# Designing a minibinder against a Tai4 immunity protein

The target is a T6SS amidase immunity protein of the Tai4 family, from Vibrionaceae: MEIRRLVGSIGITLCSLSATASPLSTQSDEQLFKNFALASCIATYYKGSDVAKDAITAMQGYREFSELPLESFFEVSYLLEKDDMASYKSKNGSIIELAYCVDFSNSDGVKKLYAKAKSEL

The starting design is a 71-residue minibinder: DDDELIKDRARFAAALFIEAIKTKDKKRIKRLKKILKSQLKEFEDYRKKKGDDDDDELYDFLSRALKELLN

The site is mostly helical. Binder helix 1 lays Leu5 against target Ala43, Thr44, Ile56 and Met59, and Phe12 against target Arg63, Leu70 and Phe74. Between them, binder Asp8 reaches target Gln60 and Arg63. Helix 2 meets target Glu71 and Phe74, and binder Asp3, in the leading loop, pairs with target Lys47.

All structures and effects described here are computed, and none has been checked by experiment. Each mutant is compared with the baseline, the best design up to that point, and every replacement is in the binder.

## Arg9Ala

Arg9Ala is predicted to be very harmful. Arg9, on helix 1, only grazes target Phe74, Ser77 and Glu81, yet the mutant has no reliable placement on the target. Losing a positive charge near Glu81 may matter, but such light contacts do not explain so large an effect.

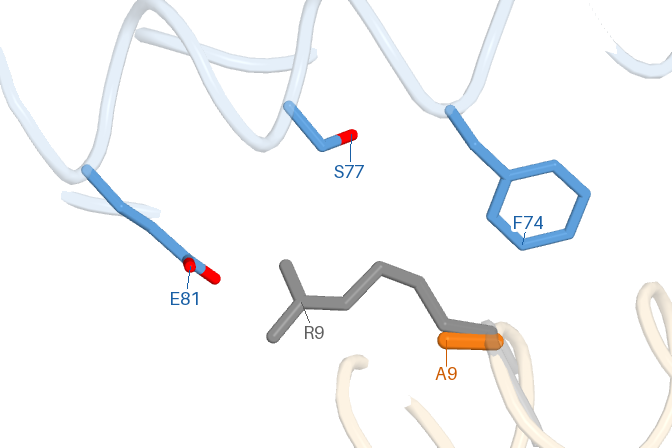
Arg9Ala, overlaid on the baseline pose, near target Phe74, Ser77 and Glu81, with the old side chain gray, the new one orange and target residues blue. Dashes in these pictures mark polar contacts in a single prediction; the text counts only contacts that most of the models share.

## Asp2Arg + Arg9His + Phe12Ile

With Asp2Arg + Arg9His + Phe12Ile, predicted affinity decreases sharply, and no dependable complex emerges. Asp2 only skirts target Lys47 and Gly48, whereas Phe12 rests on Arg63, Leu70 and Phe74. The shorter, branched isoleucine may fit poorly, but Arg9 is also lost, so the cause is unresolved.

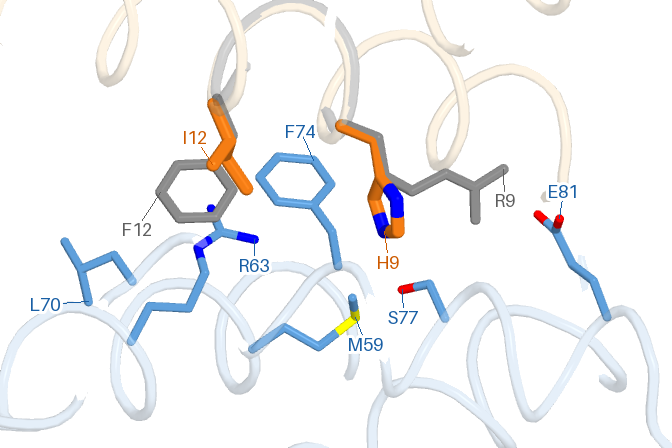
Phe12Ile and Arg9His, overlaid on the baseline pose, near target Arg63, Leu70, Phe74 and Glu81.

## Ala13Arg

Ala13Arg makes predicted binding much weaker. The methyl group of Ala13 sits against target Phe74, and with arginine the binder's position becomes uncertain. A long, charged side chain probably lacks room there.

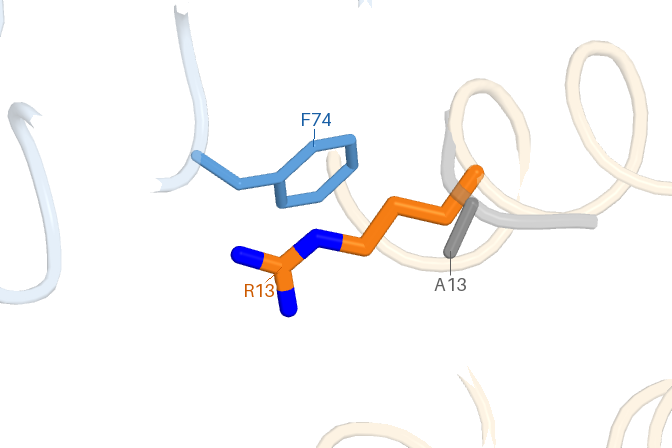
Ala13Arg, overlaid on the baseline pose, beside target Phe74.

## Ile35Leu

Predicted affinity decreases with Ile35Leu. Ile35, on helix 2, lies against target Glu71 and Phe74, while the mutant yields no trustworthy pose. The two side chains are isomers, which suggests that the position of the branch matters.

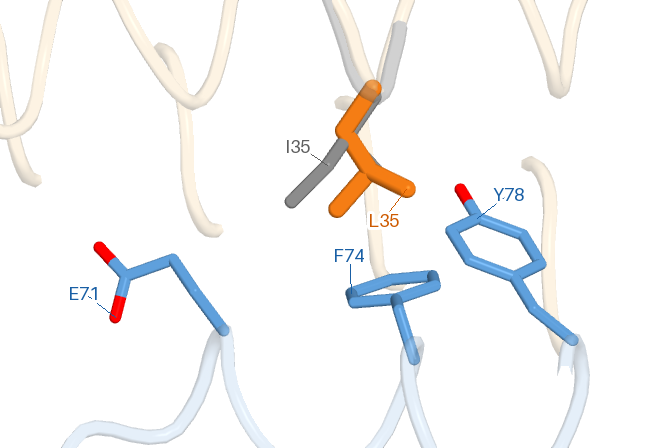
Ile35Leu, overlaid on the baseline pose, near target Glu71, Phe74 and Tyr78.

## Phe12Asp + Arg31Asn

Phe12Asp + Arg31Asn is predicted to be harmful, and the binding mode is left undefined. Aspartate replaces the ring covering target Leu70 and Phe74 with a charge. Asparagine cannot reproduce Arg31's salt bridge to target Glu120. Either change could be responsible.

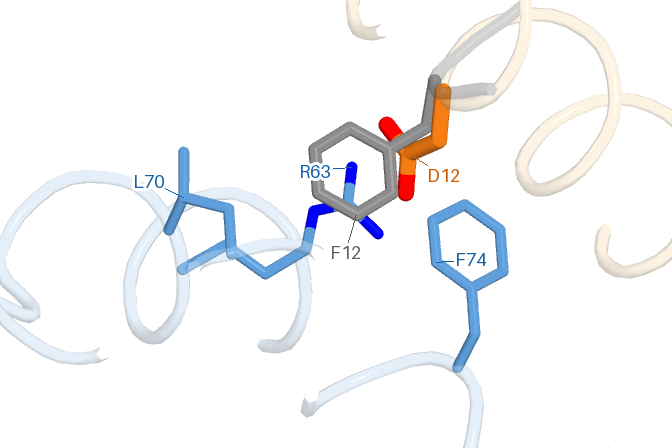
Phe12Asp, overlaid on the baseline pose, near target Arg63, Leu70 and Phe74.

## Leu32Tyr + Ser38Lys

For Leu32Tyr + Ser38Lys, predicted binding is weaker, with no convincing docked structure. In the baseline, Leu32 leans on target Glu71 and Ser38 just brushes Tyr78. Tyrosine may crowd the interface, but its effect cannot be separated from the lysine's.

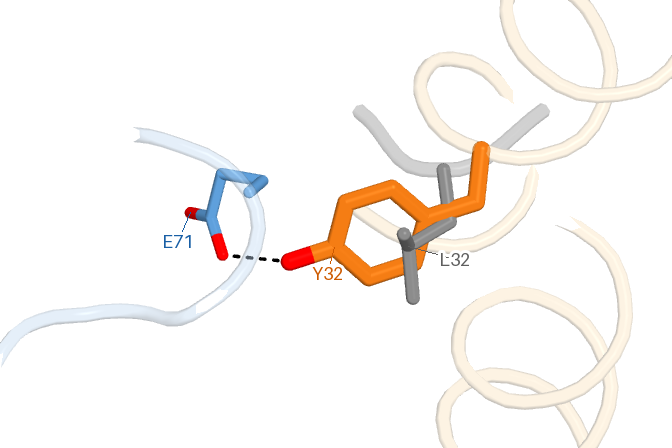
Leu32Tyr beside target Glu71.

## Asp8Glu + Leu16Lys + Ile35Val

Asp8Glu + Leu16Lys + Ile35Val brings a large decrease in predicted affinity and no reliable pose. Glutamate lengthens the acid that pairs with target Arg63, lysine puts a charge where Leu16 meets Leu70 and Glu71, and valine trims the side chain against Phe74. Poorer nonpolar packing is a plausible cause.

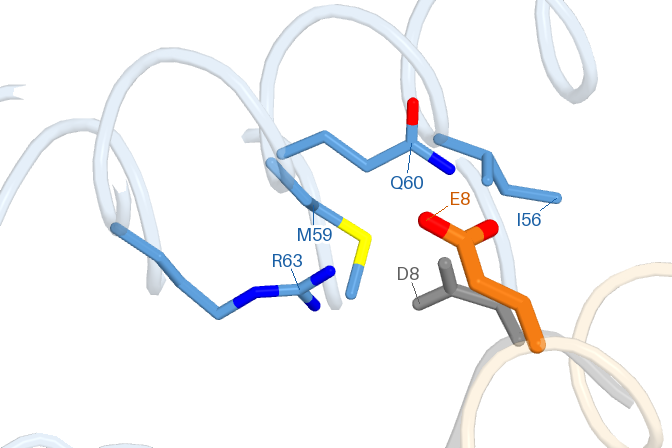
Asp8Glu, overlaid on the baseline pose, near target Ile56, Met59, Gln60 and Arg63.

## Ser38Arg

Ser38Arg is predicted to be very helpful. Where serine hardly reaches target Tyr78, arginine lies against it and forms a salt bridge with Glu81. Its long stem and positive tip suit an aromatic ring next to an acid. Helix 1 also gains packing: binder Phe12 with target Phe73, Leu16 with Phe74, and Glu19 with Leu70. This mutant becomes the baseline.

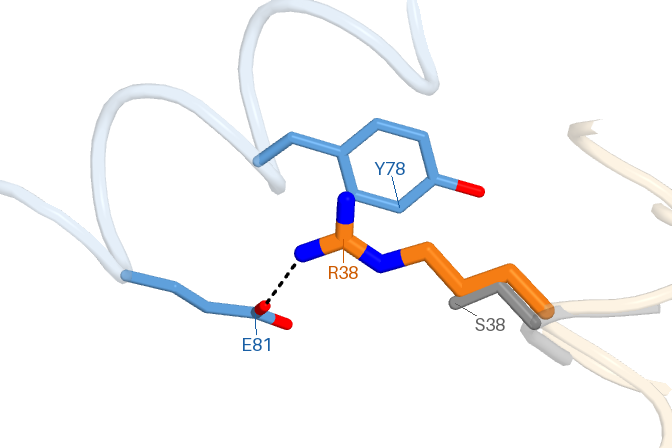
Ser38Arg with target Tyr78 and Glu81, the old binder overlaid on the new pose.

## Asp8Phe

Predicted binding is much weaker with Asp8Phe. Aspartate touches target Ile56, hydrogen-bonds to Gln60 and pairs with Arg63. Phenylalanine packs against Ile56, Met59 and Gln60 but makes neither polar bond. In this background, the added packing apparently fails to repay that loss.

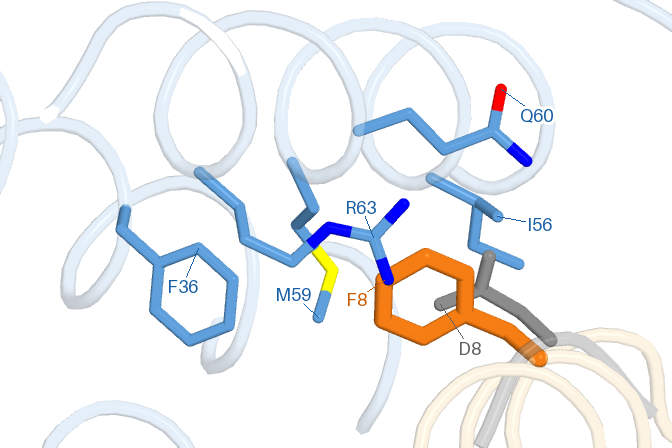
Asp8Phe among target Phe36, Ile56, Met59, Gln60 and Arg63.

## Glu4Asp + Phe12Met + Ala15Asp

Predicted affinity increases with Glu4Asp + Phe12Met + Ala15Asp. Met12 keeps the ring's contacts with target Arg63, Phe73 and Phe74 but gives up Leu70. Positions 4 and 15 stay peripheral, with Asp4 near target Lys53 and Ile56 and Asp15 near Leu70. Binder Asp3 and Glu19 lose their packing on Lys47 and Leu70, respectively.

Flexible methionine may settle well against the aromatic rings, but the contacts do not account for the gain, and no single replacement can be credited. All three enter the baseline.

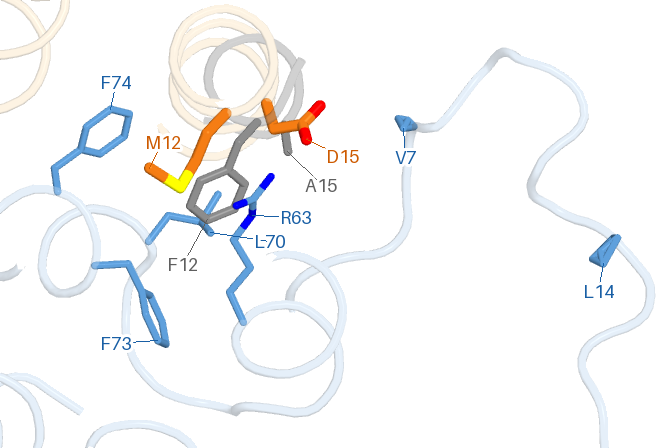
Phe12Met and Ala15Asp near target Arg63, Leu70, Phe73 and Phe74.

## Asp8Glu + Arg28Phe + Arg31Asn

Asp8Glu + Arg28Phe + Arg31Asn is predicted to be strongly harmful. Glu8 preserves the bonds to target Gln60 and Arg63, and binder Asp15 gains a salt bridge to Arg63. On helix 2, however, Phe28 touches target Glu71 without pairing with its charge. Asn31 makes no lasting contact, whereas Arg31 bridges to Glu75 and Glu120. Stripping positive charge from this acidic patch is the likeliest explanation.

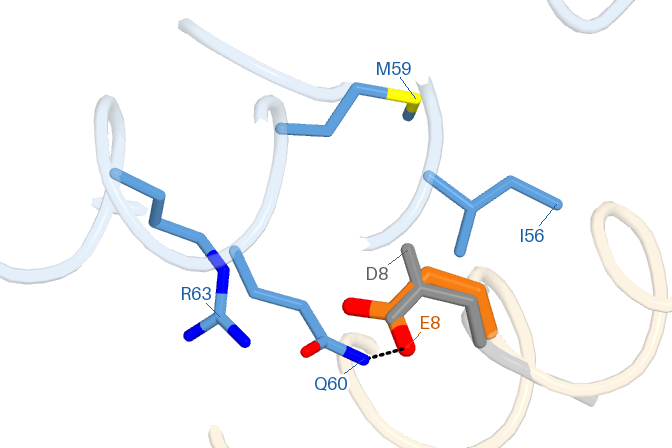
Asp8Glu near target Ile56, Met59, Gln60 and Arg63.

## Asp1Asn + Arg28Ala

Under Asp1Asn + Arg28Ala, predicted affinity decreases steeply. Position 1 remains at the fringe of target Lys47 and Gly48. Ala28 loses the salt bridge and most of the contact with target Glu71. Binder Arg31 picks up a bridge to Glu71, but this seems an inadequate substitute.

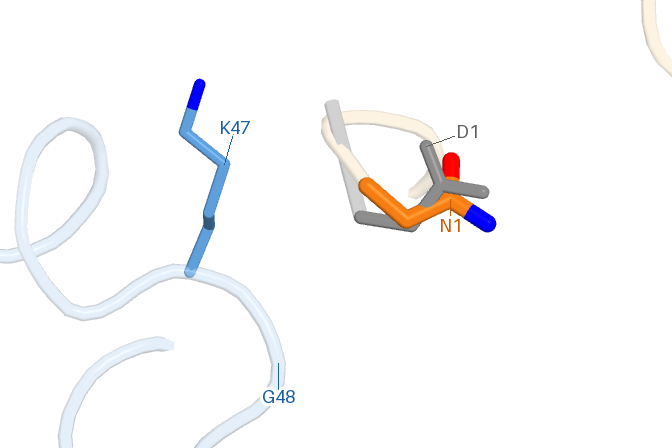
Asp1Asn near target Lys47 and Gly48.

## Glu19Lys + Arg28Lys

Glu19Lys + Arg28Lys gives weaker predicted binding. Position 19 only grazes target Leu70 in either form, and binder Asp15 gains packing there. Lys28 keeps the positive charge but fails to hold target Glu71. Arginine's reach and broad guanidinium group may be what counts, although the charge reversal at 19 could contribute.

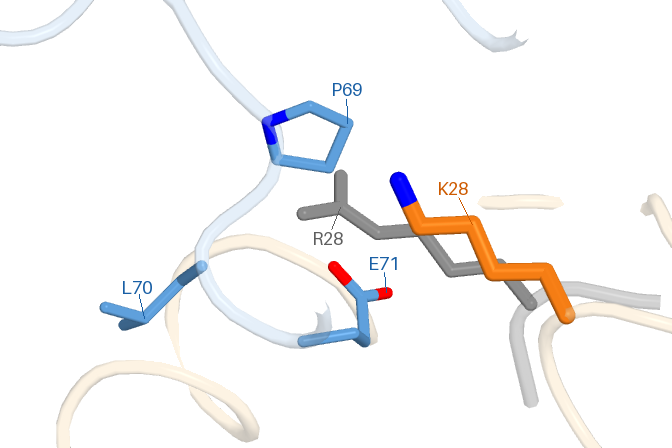
Arg28Lys near target Pro69, Leu70 and Glu71.

## Ala13Phe + Arg38Val + Gln39Arg

Predicted binding is far weaker for Ala13Phe + Arg38Val + Gln39Arg, whose placement is uncertain. Phenylalanine adds bulk against target Phe74, and valine cannot pair with Glu81. Arginine displaces a glutamine that rests on Phe74 and hydrogen-bonds to Tyr78. Any of these could do the damage.

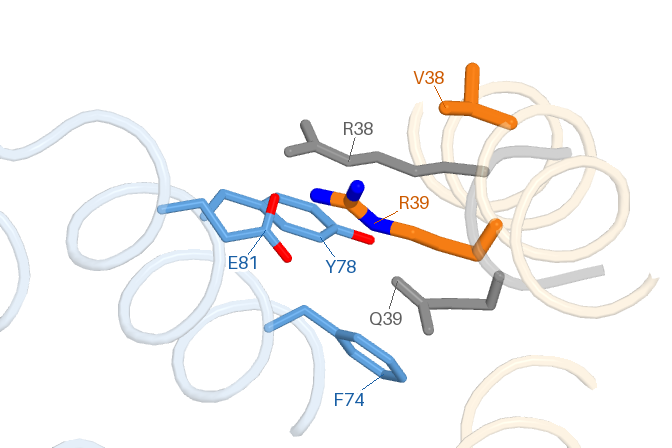
Gln39Arg and Arg38Val, overlaid on the baseline pose, near target Phe74, Tyr78 and Glu81.

## Asp1Gln + Asp8Phe

Asp1Gln + Asp8Phe is predicted to be helpful. Gln1 loses the faint contact with target Lys47 and Gly48. Phe8 again gives up the polar bonds, but now reaches target Phe36 as well as Ile56, Met59 and Gln60. Meanwhile, binder Asp15 forms a salt bridge with Arg63.

Asp8Phe alone was predicted to be very harmful when position 15 was alanine. One reading is that Asp15 now satisfies Arg63, freeing position 8 for nonpolar packing. Gln1, Asp4 and Met12 also differ from that mutant, so this remains an inference. Both replacements join the baseline.

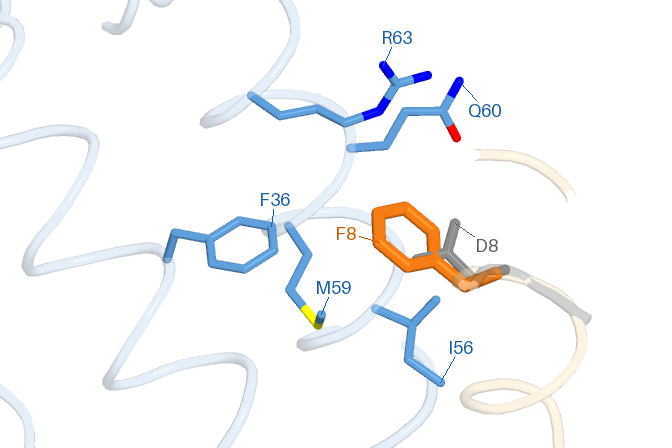
Asp8Phe among target Phe36, Ile56, Met59, Gln60 and Arg63.

## Ala10Met + Gln39Val

Ala10Met + Gln39Val causes predicted affinity to decrease greatly. Position 10 has no stable target contact before or after. Val39 still touches target Phe74 but cannot hydrogen-bond to Tyr78. Binder Leu32 and Ile35 gain packing, while Leu5 loses target Thr44, Met12 loses Phe73 and Ala13 loses Phe74. The missing bond and a shift of helix 1 may both contribute.

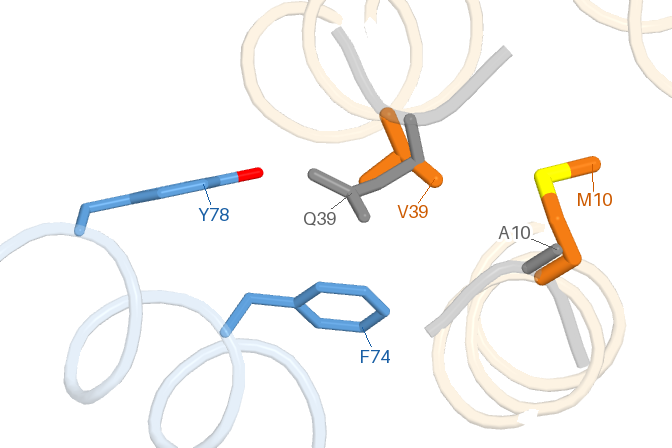
Gln39Val and Ala10Met, with target Phe74 and Tyr78.

## Ala13Met + Glu42Asp

Ala13Met + Glu42Asp is predicted to be highly harmful. Met13 still meets target Phe74, and Asp42, like the glutamate, sits close to the like charge of Glu81. Binder Leu5 loses contact with target Ile56, so the larger residue at 13 may be levering helix 1 out of position.

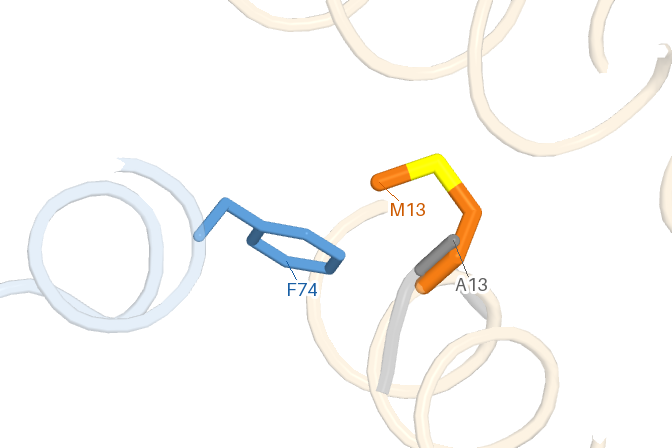
Ala13Met beside target Phe74.

## Phe8His + Gln39Leu

With Phe8His + Gln39Leu, predicted binding is considerably weaker. His8 keeps the same neighbors as phenylalanine but offers them a more polar ring. Leu39 loses both target Phe74 and the hydrogen bond to Tyr78. New contacts of binder Ile18 and Phe61 with target Val7 and Leu6, respectively, apparently do not compensate.

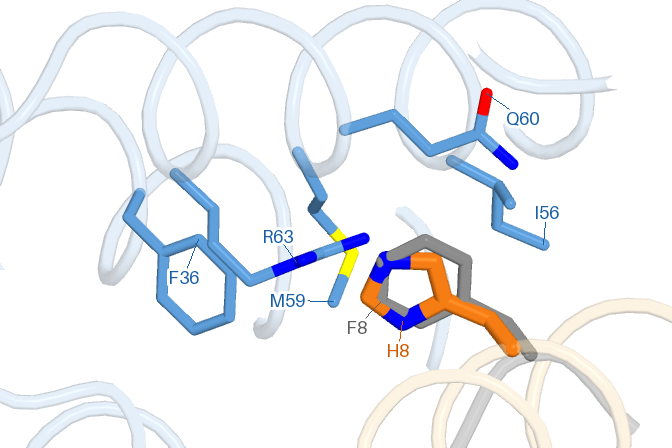
Phe8His among target Phe36, Ile56, Met59 and Gln60, the old binder overlaid on the new pose.

## Leu5Phe + Ala13Trp

Predicted affinity decreases drastically with Leu5Phe + Ala13Trp, and no credible pose remains. Leu5 nestles among target Ala43, Thr44, Ile56 and Met59, and Ala13 abuts Phe74. Larger rings may overfill either spot.

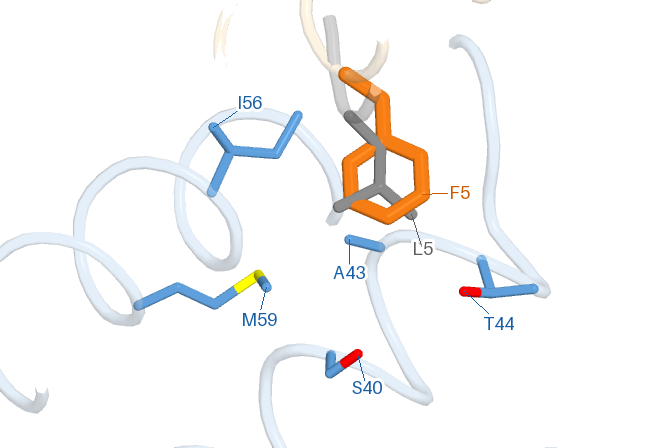
Leu5Phe, overlaid on the baseline pose, near target Ser40, Ala43, Thr44, Ile56 and Met59.

## The resulting design

The best design carries Asp1Gln + Glu4Asp + Asp8Phe + Phe12Met + Ala15Asp + Ser38Arg. Its interface is modelled with confidence, and its predicted binding is much stronger than that of the starting design.

Its sequence is: QDDDLIKFRARMAADLFIEAIKTKDKKRIKRLKKILKRQLKEFEDYRKKKGDDDDDELYDFLSRALKELLN

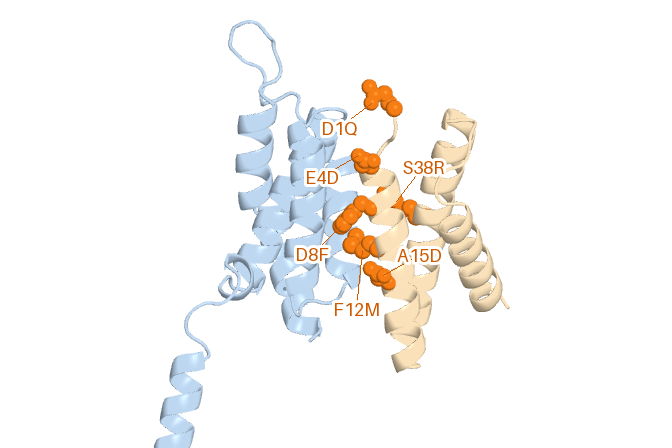
The final complex, with the target pale blue, the binder pale orange and side chains that differ from the start as orange spheres.

## What this target wants

On binder helix 1, the predictions favor a nonpolar face: Leu5 and Phe8 around target Ile56 and Met59, and Met12, Ala13 and Leu16 around target Phe74. Position 13 appears to need a small side chain, since every mutant enlarging it fares much worse. Target Arg63 seems to need an acidic partner, so Phe8 is favored only in a background that includes Asp15. Arg9 is worth keeping despite its light contacts.

On helix 2, the predictions favor arginines facing the target's acids: Arg28 at Glu71, Arg31 at Glu75 and Glu120, and Arg38 at Glu81 and Tyr78. Arg38 has the clearest support, having been introduced alone. Ile35 supplies a suitable shape against target Phe74, and Gln39 a hydrogen bond to Tyr78.

The predictions argue against bulk at 13, leucine at 35, loss of the arginines, and nonpolar substitutes for Gln39. Charges at 12 and 16 also look unfavorable, although these, like most of the replacements, appear only in combination with others.